Engineer: The binder covers a patch of strands and surrounding loops on a YdhG-like domain-containing protein.

The target sequence is: MVRSSAEDVDGYLAEVPEDRREALTRLRRLCRAELTGFEEVMAYGMPAYERNGTAEIAFASQRQCISFYLMRSDVREAFEERLAEQDMGKGCLRFRKPERVDFDLVRDLLKATAAAPGTIC

The starting design, a helical minibinder of 63 residues, is: SAEEEERRYRRALNAALELYFYGKYAELGDDKKAEKEIKRFKERVKEEKMTGKEGLKELRKLA

Co-folded model of the target and the binder:
């Protein structure tokens, strides 16, 4: 796990590899736009988005991929068919190349997350 | 109320466990190790009768 000591997401984005920075900045922009009412924090060395103290979304630059963490089991279940085409573990989408980040999918996952408090794994 | 606060902390703990352990192991494709460590941590919380808040404090010591 690549962990950052950055104090905020601005600092984090300044530290990520240059070839990933545009994609990660766009991920941040989508999170901020769609996750109204969430608090943007640094948690476990990565940008995370909390509602009432619960981290529902996070993303990171990892050694071999960009990872997008989705803690909402109900949203993962609702998107099962779309996620089946992705490299999706139980809690995380993995994008090996920054140009392969599916921003339309991410936006829809974020909208679903924001729409209701839902279920955490 | 105290009961509502505990429910919120338990929800927060469950999310934090997933984020920490999948963040730690799932990049390498080792989802089973992440699941095992989450289960082990939850068992410890139960055996030691920790509140959700106490469990979060314990998890943050690993971070």
């Amino acid at each position: 796990m690549v962990r950052s000591s950055a104090e905020d997401v601005d600092g984090y984005l300044a530290e990520v590899p240059e070839d990933r920075r545009e994609a990660l900045t766009r991920l941040r922009r989508l999170c901020r736009a769609e996750l109204t009412g969430f608090e943007e924090v640094m948690a476990y060395g990565m940008p995370a988005y909390e509602r009432n103290g619960t981290a529902e979304i996070a993303f990171a630059s990892q050694r071999q991929c960009i990872s997008f963490y989705l803690m909402r089991s109900d949203v993962r279940e609702a998107f099962e068919e779309r996620l089946a085409e992705q490299d999706m573990g139980k809690g995380c989408l993995r994008f090996r190349k920054p140009e392969r980040v599916d921003f339309d999918l991410v936006r829809d996952l974020l909208k679903a997350t924001a729409a209701a408090p839902g279920t955490i794994c | 109320s105290a009961e509502e606060e505990e429910r919120r902390y338990r929800r927060a703990l469950n999310a934090a466990l997933e984020l920490y352990f999948y963040g730690k192991y799932a990049e390498l494709g080792d989802d089973k190790k992440a699941e095992k460590e989450i289960k082990r941590f939850k068992e410890r919380v139960k055996e030691e009768k920790m509140t959700g808040k106490e469990g979060l404090k314990e998890l943050r010591k690993l971070a």

How do they meet?

Analyst: The binder's first helix lies across target residues Y44, M46, A58 and Y69, while its second reaches the target loop carrying K90. All structures and outcomes here are computed, reflecting a model's judgment of each interface rather than measurements.

Engineer: What does the substitution L19W do?

Analyst: The modelled interaction gets much weaker. On the first helix, L19 nestles against target Y44, M46, A58 and Y69; with tryptophan, the binder has no reliable placement. The large ring probably overfills this hydrophobic patch.

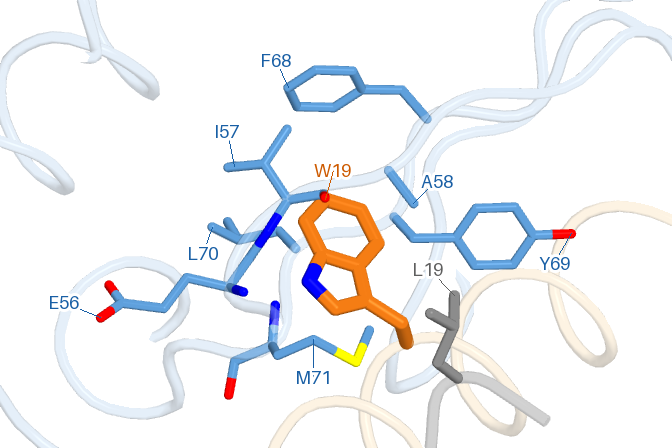
L19W overlaid on the earlier pose near target A58, Y69 and M71, with the old side chain gray, the new one orange and target residues blue. In every panel, a dashed line is a polar contact in that particular model; the description keeps to bonds found in a majority of the models.

Engineer: And R60E, in the third helix?

Analyst: It greatly weakens the predicted interaction. The arginine only grazes target Y44, yet glutamate leaves the binder's position uncertain. Charge reversal may matter, but that light contact doesn't explain the loss.

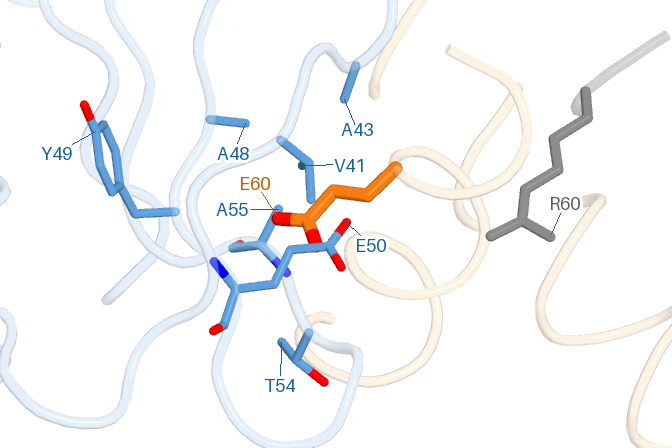
R60E overlaid on the earlier pose near target A43 and E50.

Engineer: How about A12K?

Analyst: Predicted binding is far weaker, with no dependable docking. The backbone of binder A12 hydrogen-bonds to target T54, an approach that may be too close for a long lysine.

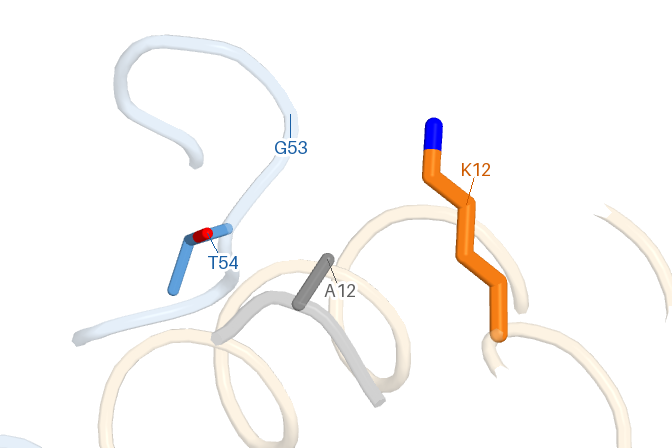
A12K overlaid on the earlier pose beside target G53 and T54.

Engineer: What happens with N14I/L19Y/G23M/A63H?

Analyst: This candidate's modelled interaction is much weaker, and its placement unresolved. Beforehand, binder N14 and G23 only skim the target, L19 fills the hydrophobic patch, and terminal A63 meets target R3 and Y44. Crowding is plausible, but no single substitution can be blamed.

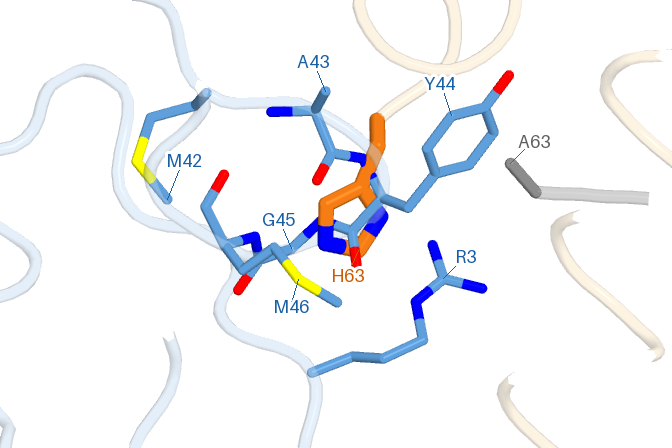
A63H overlaid on the earlier pose near target R3 and Y44.

Engineer: And L59I?

Analyst: The predicted interaction weakens sharply. Binder L59 brushes target Y44, and isoleucine yields no trustworthy complex. Branching near the backbone might disturb the third helix; the contact alone doesn't account for it.

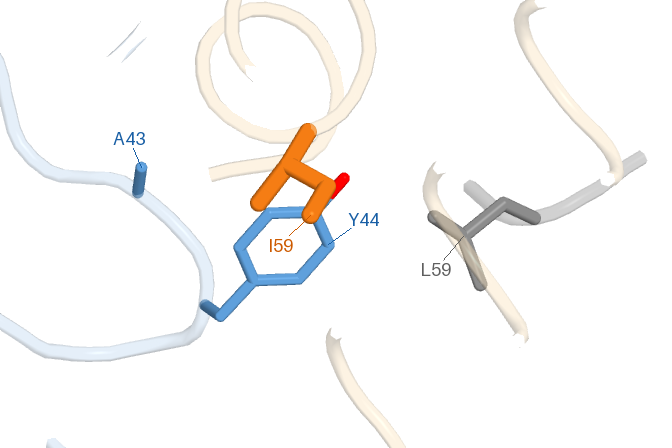
L59I overlaid on the earlier pose beside target A43 and Y44.

Engineer: What about A15W, in the first helix?

Analyst: Modelled binding becomes far weaker. The alanine's methyl rests against target I120, whereas the tryptophan candidate cannot be placed with confidence. That suggests little spare room.

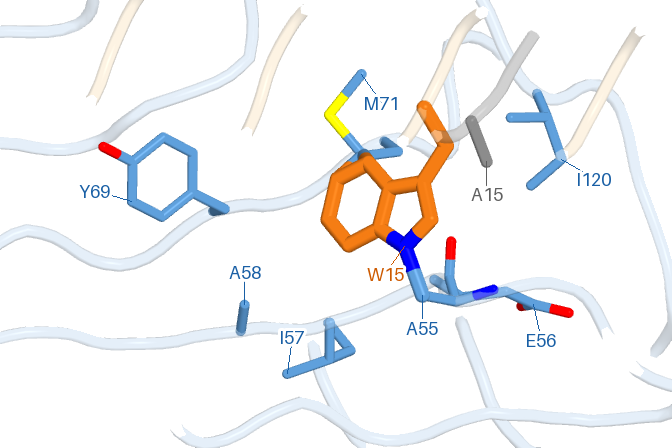
A15W among target A58, Y69, M71 and I120.

Engineer: And A15T at the same position?

Analyst: Again the modelled interaction is much weaker, with no secure arrangement. Even threonine may be too bulky, or too polar, beside target I120. The starting sequence remains the working design.

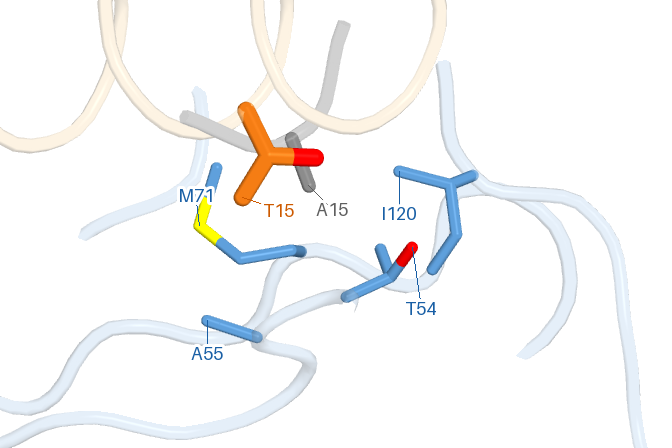
A15T near target T54, M71 and I120.

Engineer: What does Y22R do?

Analyst: The modelled interaction gets stronger, and R22 enters the working design. Like tyrosine, arginine lies against target K90, but it also hydrogen-bonds to that residue's backbone, which may outweigh their like charges. Nearby contacts shift: binder L19 trades target Y44 for M71, while binder R11 and A15 lose target P117 and I120, respectively.

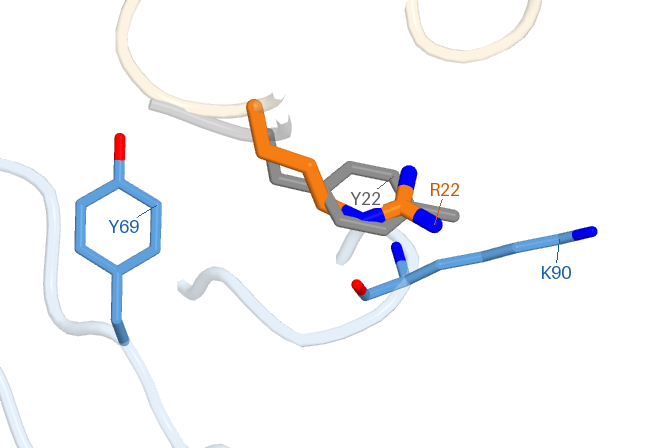
Y22R beside target Y69 and K90.

Engineer: And its neighbour, G23A?

Analyst: Predicted binding strengthens, so this is carried forward too. Glycine scarcely reaches the target, while alanine sits against target M1 and Y69. Its methyl probably fills a small gap and steadies the helix. The contacts with target Y44, P117 and I120 return, although binder L19 leaves target M71 and binder D31 loses a salt bridge to target R94.

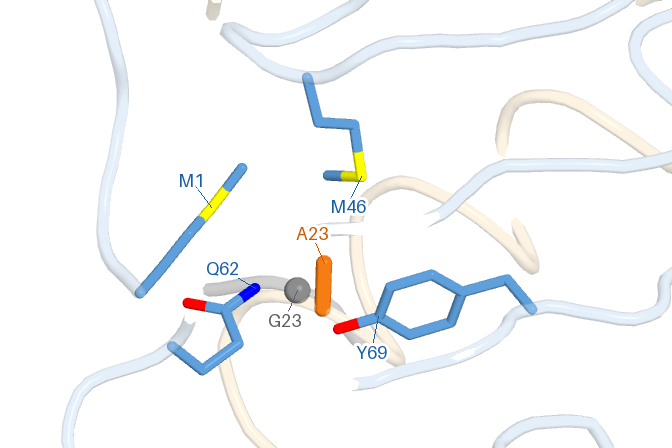
G23A among target M1, M46, Q62 and Y69.

Engineer: How does E18R/Y20F/R22Y/K24Y fare?

Analyst: Its modelled interaction is far weaker, without a credible pose. In the working design, E18 touches target C121, Y20 meets target M1 and Y44, R22 meets target K90, and K24 meets target M1. Undoing Y22R may contribute, but the effects are entangled.

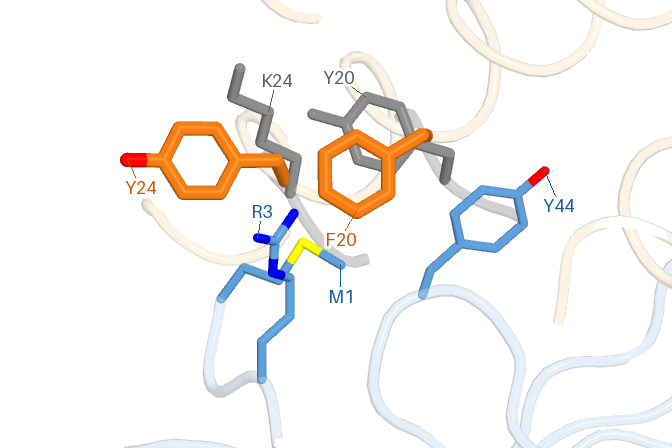
K24Y and Y20F overlaid on the earlier pose near target M1, R3 and Y44.

Engineer: What about A16M?

Analyst: The predicted interaction gets weaker, so alanine stays. Methionine keeps the contact with target Y44 and adds target A43. However, binder L19 shifts from target Y44 to M71, and binder R11 loses its hydrogen bond to target P117. The longer side chain may gain its contact by nudging the helix out of place.

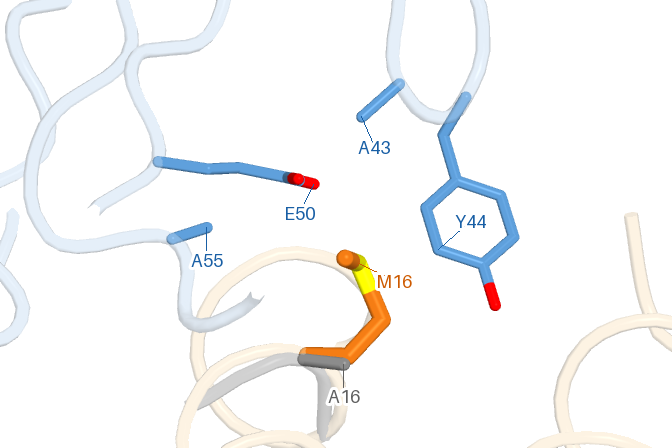
A16M beside target A43 and Y44.

Engineer: And R11K/A12L/R22E/R60K?

Analyst: Much weaker binding is predicted, and the docking becomes uncertain. Binder R11 has a salt bridge to target E56 and hydrogen bonds to the backbone of target P117 and G118, a network lysine might struggle to reproduce. Leucine could also crowd target G53 and T54, and the arginine beside target K90 is gone. Binder R60 has no consistent contact here. The cause isn't isolated.

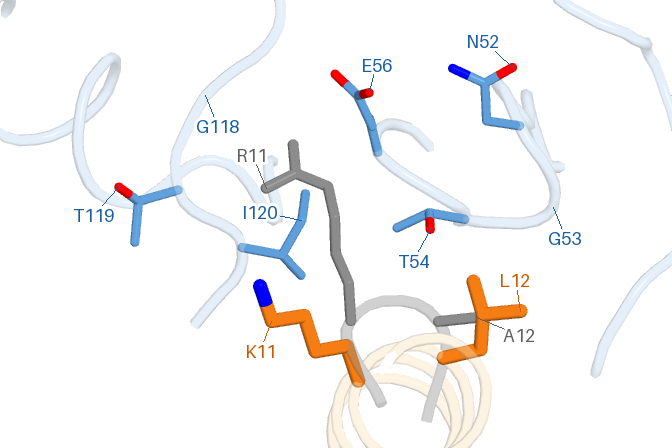
R11K and A12L near target T54, E56, G118 and I120.

Engineer: What does L62K change?

Analyst: The modelled interaction stays about the same. Neither side chain at this third-helix position consistently reaches the target, and the working design keeps leucine.

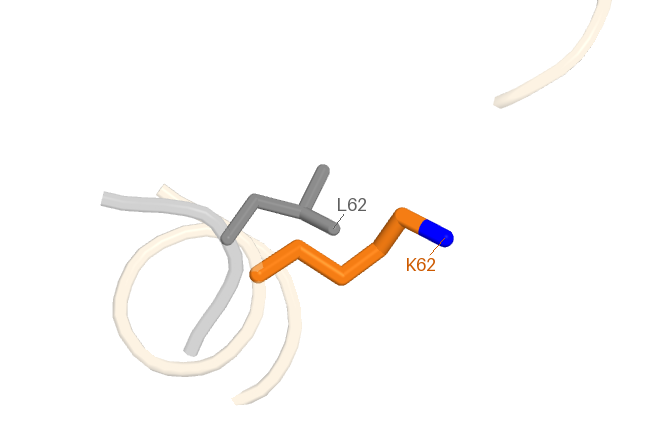
L62K, with no target residue close enough to draw.

Engineer: What about E4A/N14A/E18H/E35D?

Analyst: Together they strengthen the modelled interaction, and this becomes the working design. Binder position 4 stays off the interface, 14 still grazes target I120, and 18 still touches target C121. On the second helix, D35 forms a salt bridge with target K90, which E35 had only brushed, and binder D31 gains a hydrogen bond to that lysine's backbone. Binder L19 and A26 add packing against target M71 and Q62, respectively, though binder R11 loses its salt bridge. A better hold on the target's K90 loop is a plausible reason, but no substitution earns individual credit.

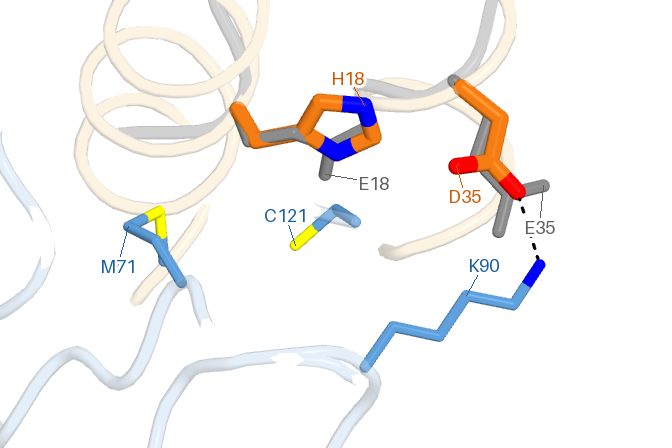
E18H and E35D with target M71, K90 and C121.

Engineer: And L19F/R22S/K24N/R60V?

Analyst: The predicted interaction weakens greatly, leaving no convincing placement. Binder L19 had engaged the hydrophobic patch and R22 target Y69 and K90, while binder K24 and R60 made only glancing contacts. Every aromatic tried at binder position 19 accompanies a large loss, though only tryptophan appears alone.

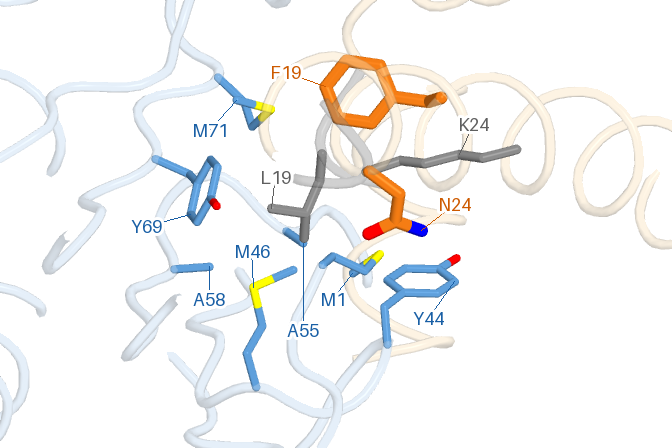
L19F and K24N overlaid on the earlier pose near target M1, Y44, M46 and Y69.

Engineer: How about L56I?

Analyst: Predicted binding is essentially unchanged, and leucine stays. Neither residue holds a lasting target contact, which may be why the third helix tolerates this swap here but not at position 59.

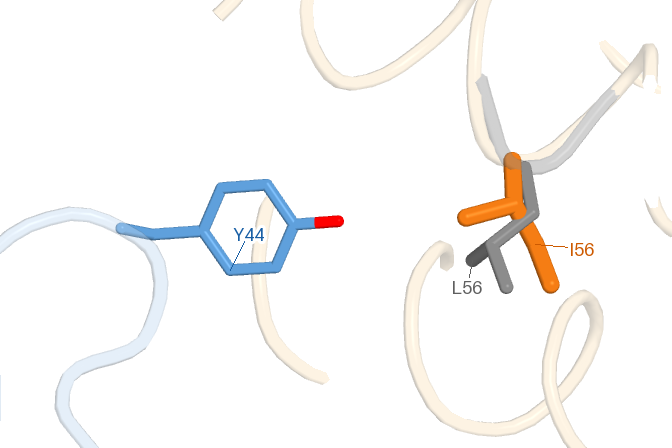
L56I with target Y44.

Engineer: What does K24Y do by itself?

Analyst: It makes the modelled interaction far weaker. The lysine only skims target M1, yet tyrosine leaves no reliable pose. The contacts offer little explanation, but this substitution could have contributed to the earlier combination's loss.

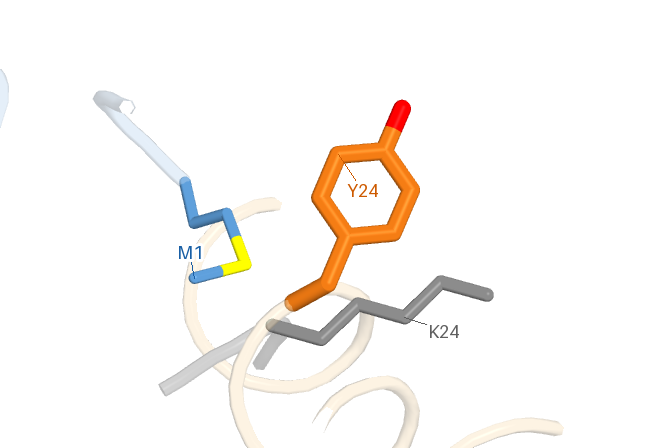
K24Y overlaid on the earlier pose beside target M1.

Engineer: And A4E, restoring the original residue?

Analyst: The modelled interaction holds about level, and A4 is retained. Neither residue steadily touches the target, so E4A probably contributed little to its group's gain.

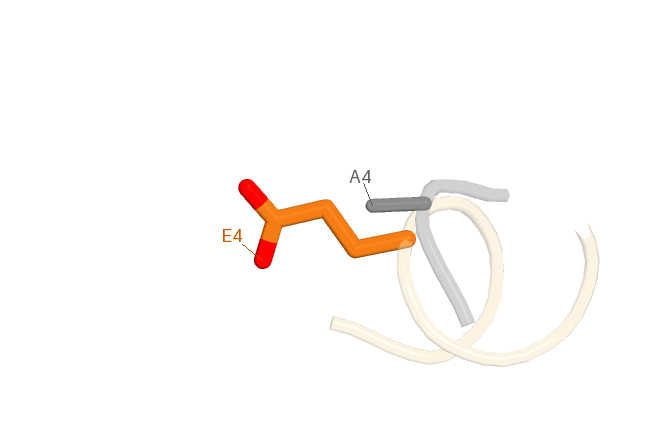
A4E, with no target residue near enough to show.

Engineer: What about A23L?

Analyst: The predicted interaction gets much weaker. Leucine keeps alanine's contacts with target M1, M46 and Y69 and adds target Y44. Meanwhile, binder R11 loses its hydrogen bond to target P117, A15 loses target I120, and R22 loses target Y69. A gap that suits a methyl apparently cannot take leucine without displacing the helix.

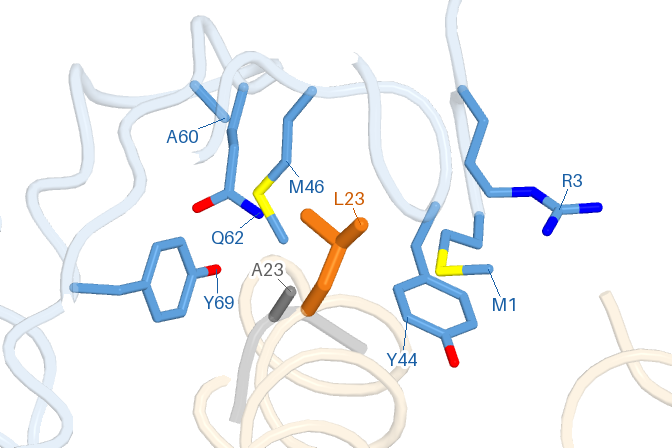
A23L among target M1, Y44, M46 and Y69.

Engineer: Which design comes out best overall?

Analyst: The one carrying E4A/N14A/E18H/Y22R/G23A/E35D, whose modelled interaction is far stronger than the starting design's and whose interface is confidently predicted.

Its sequence is: SAEAEERRYRRALAAALHLYFRAKYAELGDDKKADKEIKRFKERVKEEKMTGKEGLKELRKLA

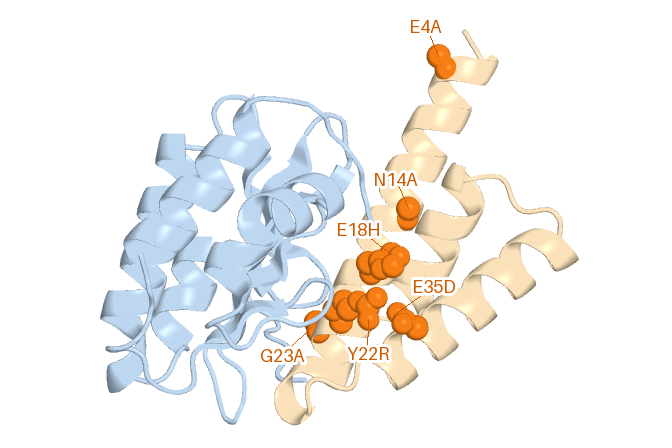
The final complex, with the target pale blue, the binder pale orange and side chains that differ from the start as orange spheres.

Engineer: So what does this target want from a binder?

Analyst: The predictions favor a close-fitting first helix, with leucine at binder position 19 against target Y44, M46, A58, Y69 and M71, and alanines at binder positions 12, 15, 16 and 23. At 23, alanine does better than either glycine or leucine.

Around that core, they favor polar side chains that reach the target's loops. Arginine at binder position 22 lies along target K90, which binder D31 and D35 also engage. Binder R11 bonds to the backbone of target P117 and G118, and binder E27 to that of target R63 and Q64. Among these polar residues, only R22 has its benefit isolated.

The predictions argue against enlarging the close-packed alanines, placing aromatics at binder position 19, or introducing K24Y, L59I or R60E, even though those three sites touch the target only sparingly. Binder positions 4, 56 and 62 tolerate the substitutions tried. Extra bulk appears worthwhile only where it fills a gap and lets the rest of the helix stay seated.